Researcher: The starting design is a 66-residue minibinder: DTIKVTVTVNGKEVTLEGPVDPNDEYDGLGIQIIYDEEKKTATVFALIYILNKREFITLEKEVDLQ
Its target is a DUF6984 domain-containing protein: MYRSTDINNFRPPSAVERELISELTAAEFPGRAEVIKQLQQCVVRLIDEDGSLEIGVPHAMAAPVLHRVPTELYGPDVDGVQISVLLHVVDGVCREIEIYKVDGTTIQRMPAIWHRFIPGPDETE

In silico complex, binder last:
């Protein structure tokens, strides 16, 4: 169920969103080349007020990722509470960039510097 | 019937067409144009989001830019 302020139409990512994509894909992970190609050609729309994005990819060569979330960013909001950014890849196709603050409060300012987590090949779940 | 999407590329109208499923809940449209400078072509994509299926229908057409 979507809020009345959600944007229904898809558009190319904004400059700020492309920077976030660049941060998500900056380090190596299995399937990275395919993910980069998908995200270069994608359209997006906002899902929520935190800036989460639904992703549409016109033609997707399936990315051989090992995890549904192959790459993740985290960093603190101004109040010190963690903000997380997760790239969701389903059946080899990018579907969503999820953004959330871990305590559920409104994000005040996105971090200027992100830390990155990439799960190892043998990590589960 | 069919779903038709018309996009202007380089001053020309490009129409993309695909089948209509009356049960589909159309919930969004995105246009992406990918240029190939070596071939002097543009490929136009219309991505149509189907809410009840949570998936996209992608229509595609390549056009010459010469």
């Amino acid at each position: 169920m979507y809020r009345s302020t959600d944007i229904n139409n898809f558009r190319p990512p904004s400059a700020v969103e492309r920077e976030l994509i660049s941060e998500l894909t900056a380090a190596e992970f299995p399937g990275r080349a395919e993910v980069i190609k998908q995200l270069q050609q994608c359209v997006v729309r906002l899902i929520d007020e935190d800036g989460s994005l639904e992703i549409g990819v016109p033609h997707a060569m399936a990315a051989p990722v090992l995890h549904r979330v192959p790459t993740e960013l985290y960093g603190p909001d101004v109040d010190g509470v963690q903000i997380s950014v997760l790239l969701h890849v389903v059946d080899g196709v990018c579907r969503e960039i999820e953004i959330y603050k871990v305590d559920g409060t409104t994000i005040q300012r996105m971090p200027a510097i992100w830390h990155r987590f990439i799960p190892g090949p043998d990590e589960t779940e | 019937d069919t779903i038709k999407v018309t996009v202007t590329v380089n001053g020309k109208e490009v129409t993309l067409e695909g089948p209509v499923d009356p049960n589909d809940e159309y919930d969004g449209l995105g246009i992406q144009i990918i240029y190939d400078e070596e071939k002097k072509t543009a490929t136009v994509f219309a991505l149509i989001y189907i809410l009840n299926k949570r998936e996209f229908i992608t229509l595609e057409k390549e056009v010459d830019l010469q």
How do they fit together?

Modeller: The structures and binding changes here are all computed, not measured. The binder uses its third, fourth and fifth strands. Its Asp27 forms a salt bridge with target Arg45, and its Leu29 pairs backbones with target Phe10. Binder Phe45, Leu47, Tyr49 and Phe56 cover a patch including target Phe10 and Glu54 through His59.

Researcher: The first round is p.Glu38Asp, in a binder loop with no steady target contact. Gain, loss, or wash?

Modeller: A predicted wash, so the starting design stays. The shorter acid also makes no lasting contact, which probably explains why.

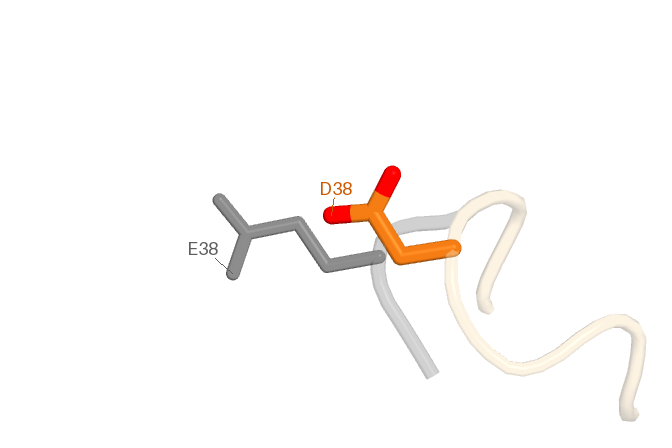
The p.Glu38Asp site, with the old side chain gray and the new orange; target residues, otherwise blue, are too distant to appear. Here and below, any dashes link polar atoms that lie close in one sampled model; some don't hold up in repeat predictions, and the text doesn't count them.

Researcher: Binder Asp27 has a backbone hydrogen bond to target Arg45 besides its salt bridge. Is binding preserved with p.Asp27His?

Modeller: No, predicted binding is reduced. No reliable pose emerges, but a mostly neutral histidine would presumably give up the charge pairing.

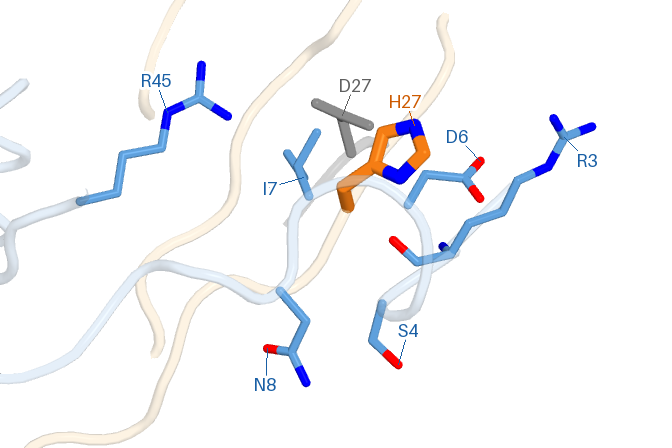
The p.Asp27His site with target Asp6, Ile7, Asn8 and Arg45.

Researcher: Does p.Asp27Lys, replacing that same partner of target Arg45, bind more tightly than the starting design?

Modeller: No, less tightly, by prediction. Its placement is uncertain, though lysine would plausibly repel the arginine that aspartate attracts.

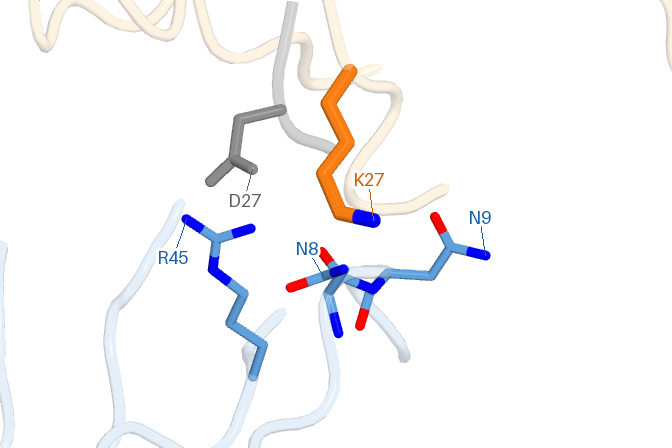
The p.Asp27Lys variant laid onto the earlier pose, with target Asn8, Asn9 and Arg45.

Researcher: Binder Leu29 hydrogen-bonds to target Phe10, backbone to backbone. Is p.Leu29Tyr likely to be harmful?

Modeller: No, it is predicted to help, and becomes the best design so far. The pose shifts, and Tyr29 lies against target Thr5, Ile7 and Asn8 while pairing backbones with Ile7, Asn9 and Phe10. The flat ring may settle this target loop alongside the binder's strand.

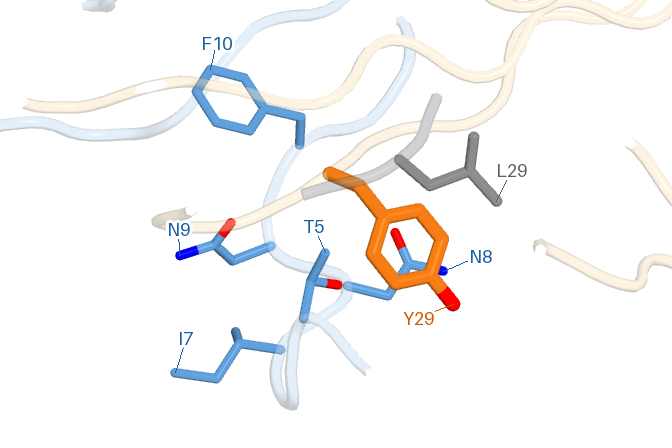
The p.Leu29Tyr site with target Thr5, Ile7, Asn8, Asn9 and Phe10.

Researcher: Binder Ile31 grazes target Phe10, Pro12 and Val43, and binder Ile34 rests on target Gln41. What would you expect from adding p.Ile31Tyr/p.Ile34Gln?

Modeller: Much weaker predicted binding, with no dependable pose. Tyrosine could crowd the interface, or glutamine could sacrifice nonpolar packing; this round cannot separate them.

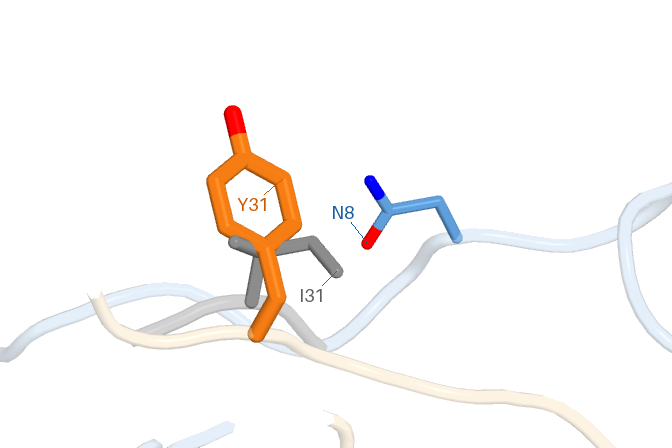
The p.Ile31Tyr site with target Asn8.

Researcher: With p.Asp27Glu/p.Phe56His, we change the partner of target Arg45 and a ring lying on target Phe10, Ile55 and Gly56. Gain, loss, or wash?

Modeller: A large predicted loss, and the arrangement is unclear. Glutamate keeps the charge but may reach too far, while histidine may be too polar for its patch. Either could be responsible.

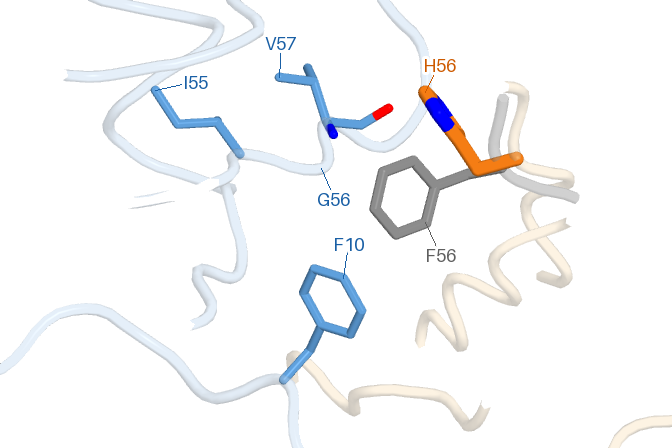
The p.Phe56His change overlaid on the earlier pose, with target Phe10, Ile55, Gly56 and Val57.

Researcher: Binder Tyr49 contacts target Phe10 and Glu54, hydrogen-bonding to the latter, while binder Ile31 has only its glancing contacts. Is binding preserved with p.Ile31Val/p.Tyr49Phe?

Modeller: Preserved and greatly improved in the prediction, so both mutations carry forward. Val31 brushes target Asn8 and Val43. Phe49 keeps the packing without the hydrogen bond, and binder Arg54 gains a salt bridge to target Glu54. Removing the hydroxyl may free that acid for the arginine, but neither mutation can be credited alone.

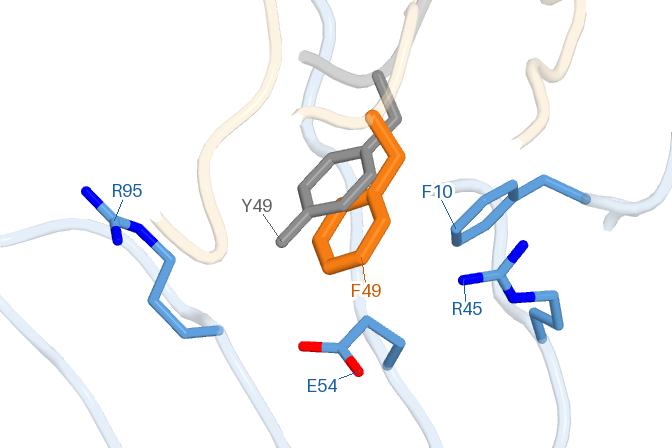
The p.Tyr49Phe site with target Phe10, Arg45, Glu54 and Arg95.

Researcher: Binder Gly28 lightly touches target Ile7, Asn9, Phe10 and Arg45. Does p.Gly28Asn bind more tightly than the best design so far?

Modeller: No, it is predicted to bind far less tightly. The pose is unresolved, but there may be no room for a side chain here.

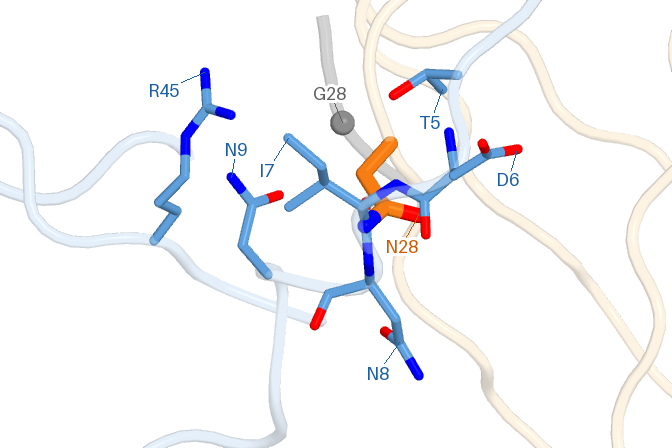
The p.Gly28Asn variant on the earlier pose, with target Thr5 through Asn9 and Arg45.

Researcher: Is p.Phe56Tyr likely to be harmful, given that the binder's ring sits on target Phe10, Ile55 and Gly56?

Modeller: Yes, very harmful to predicted binding. Without a trustworthy pose, I can only suggest that the hydroxyl fits this largely nonpolar spot poorly.

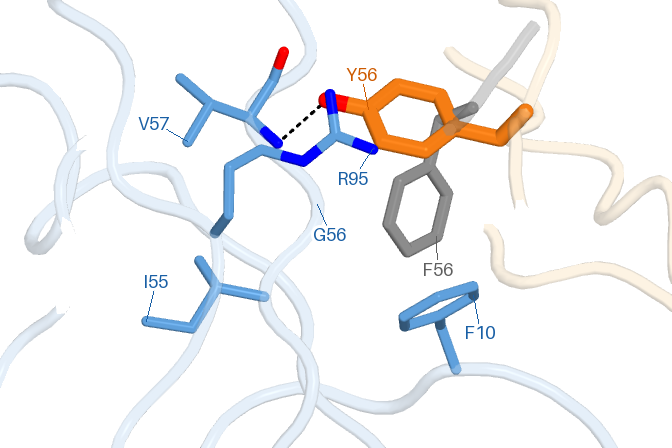
The p.Phe56Tyr site with target Phe10, Ile55, Gly56, Val57 and Arg95.

Researcher: Binder Pro22 just reaches target Met1, and binder Thr58 skims target Val57 and Pro58. What should p.Pro22Leu/p.Thr58Leu do?

Modeller: It is expected to weaken binding sharply, and gives no convincing pose. Those faint contacts don't explain the drop, though losing proline might loosen the binder's loop.

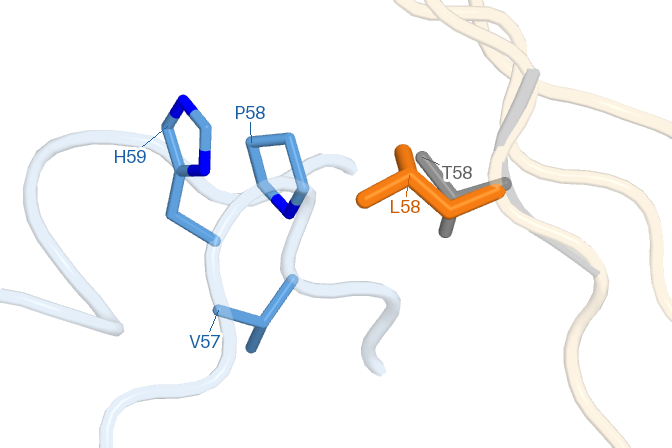
The p.Thr58Leu change on the earlier pose, with target Val57, Pro58 and His59.

Researcher: Neither binder residue in p.Asp21Ser/p.Glu60Lys has a steady target contact at this stage. Gain, loss, or wash?

Modeller: A large computed loss, with uncertain placement. The binder becomes more positive, but the contacts offer no explanation.

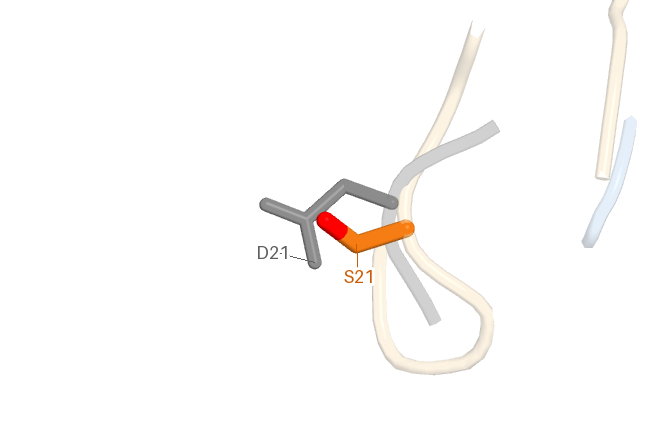
The p.Asp21Ser change on the earlier pose, with no target residue near enough to draw.

Researcher: Binder Tyr29 packs and pairs backbones along the target loop from Thr5 to Phe10. Is binding preserved with p.Tyr29Trp?

Modeller: No, modelled binding is greatly reduced. Trp29 keeps only the backbone bond to target Phe10. Its double ring is probably too bulky to nestle where tyrosine does.

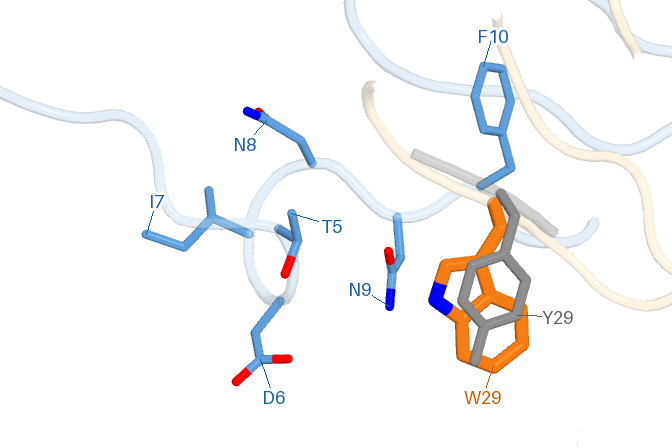
The p.Tyr29Trp site with target Thr5 through Phe10.

Researcher: Binder Leu47 presses against target Val43, Gly56, Val57 and Pro58. Does p.Leu47Ser bind more tightly than the best design so far?

Modeller: No, far less tightly, the prediction says, and no clear pose remains. Small, polar serine probably leaves that hydrophobic patch uncovered.

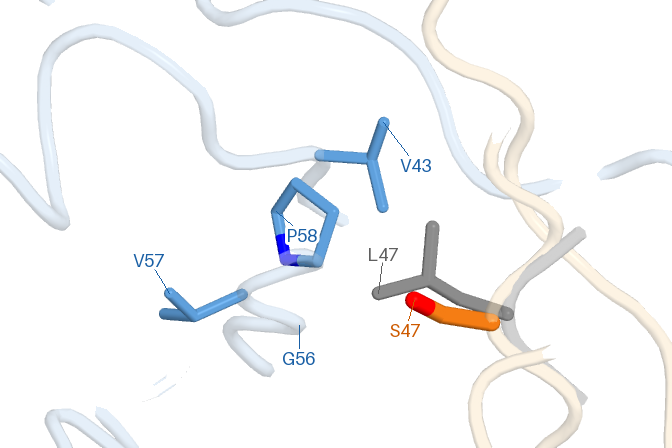
The p.Leu47Ser variant on the earlier pose, with target Val43, Gly56, Val57 and Pro58.

Researcher: Binder Gln32 hydrogen-bonds to the backbone of target Gln41 and leans on target Pro58. Is p.Gln32Val likely to be harmful?

Modeller: No, predicted binding improves, making this the best design so far. Val32 gives up the hydrogen bond but packs against both target residues. Valine favors strands, and its compact nonpolar surface may suit the proline ring.

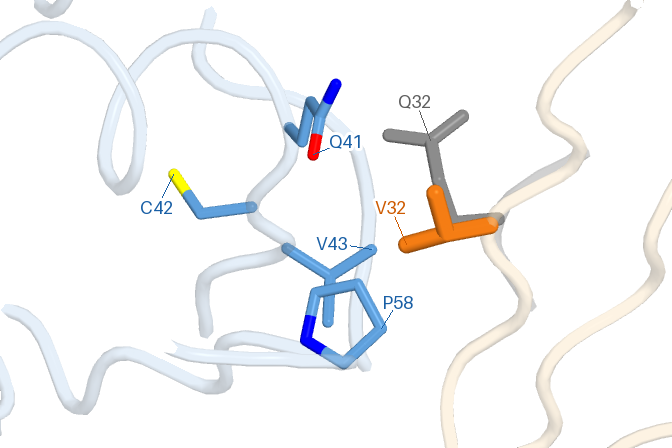
The p.Gln32Val site with target Gln41, Cys42, Val43 and Pro58.

Researcher: Binder Asp27 still has its salt bridge and backbone bond to target Arg45. What would you expect from p.Asp27Val?

Modeller: A steep fall in predicted binding. Val27 loses both interactions and merely grazes target Asn9. As with histidine and lysine, the missing negative charge is a likely cause.

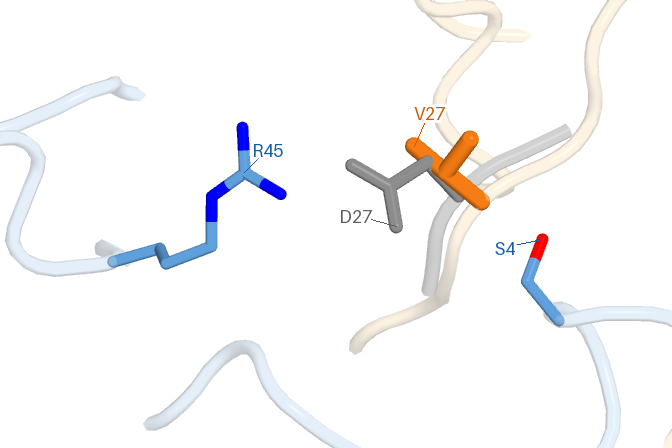
The p.Asp27Val site with target Ser4 and Arg45.

Researcher: Then p.Phe56Gln replaces the binder's ring on target Phe10, Ile55 and Gly56. Gain, loss, or wash?

Modeller: A large predicted loss. Gln56 hydrogen-bonds to target Arg95 and the target Val57 backbone, but the ring's packing disappears, as does binder Tyr29's backbone bond to target Phe10. The new polar contacts apparently cannot compensate.

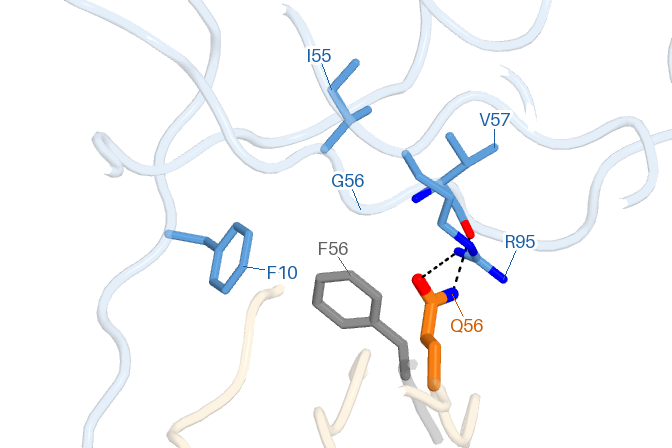
The p.Phe56Gln site with target Phe10, Ile55, Gly56, Val57 and Arg95.

Researcher: With binder Val32 now present and those same ring contacts at stake, is binding preserved with p.Phe56Tyr?

Modeller: No, it is again predicted to drop greatly. Tyr56 hydrogen-bonds to the target Val57 backbone and stays on target Gly56, but no longer packs against Phe10 or Ile55. A polar group seems to draw this side chain away from its hydrophobic partners.

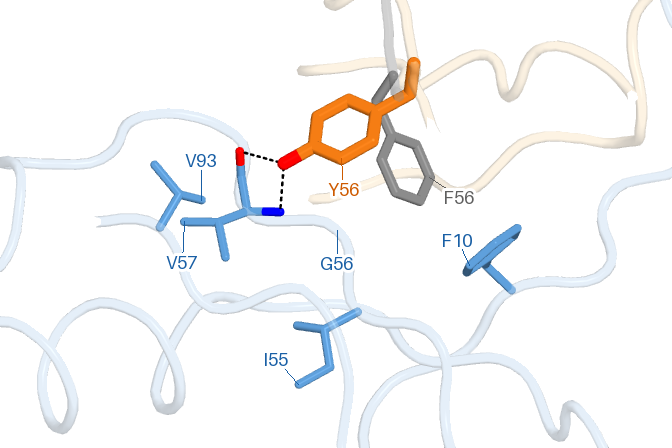
The p.Phe56Tyr site with target Phe10, Ile55, Gly56, Val57 and Val93.

Researcher: Which design is best overall?

Modeller: The one carrying p.Leu29Tyr/p.Ile31Val/p.Gln32Val/p.Tyr49Phe, with a confidently modelled interface and far better predicted binding than the start: DTIKVTVTVNGKEVTLEGPVDPNDEYDGYGVVIIYDEEKKTATVFALIFILNKREFITLEKEVDLQ

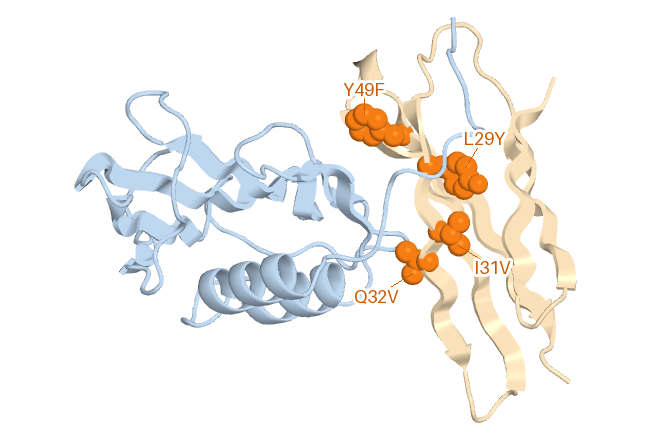
The final complex, with the target pale blue, the binder pale orange and side chains that differ from the start as orange spheres.

Researcher: What does this target want from a binder?

Modeller: The predictions favor aspartate at binder position 27 facing target Arg45, glycine at 28, and tyrosine at 29 along the target's Thr5 to Phe10 loop. They also favor nonpolar packing: binder Val32 and Leu47 around target Pro58, and binder Phe56 on target Phe10, Ile55 and Gly56. Binder Val31 and Phe49 are supported as a pair, and binder Arg54 ends up bridging target Glu54 and Glu96.

On the binder, they argue against removing the acid at 27, enlarging Gly28 or Tyr29, and putting polar groups at 47 or 56. At 56, even new hydrogen bonds appear a poor trade for hydrophobic contact.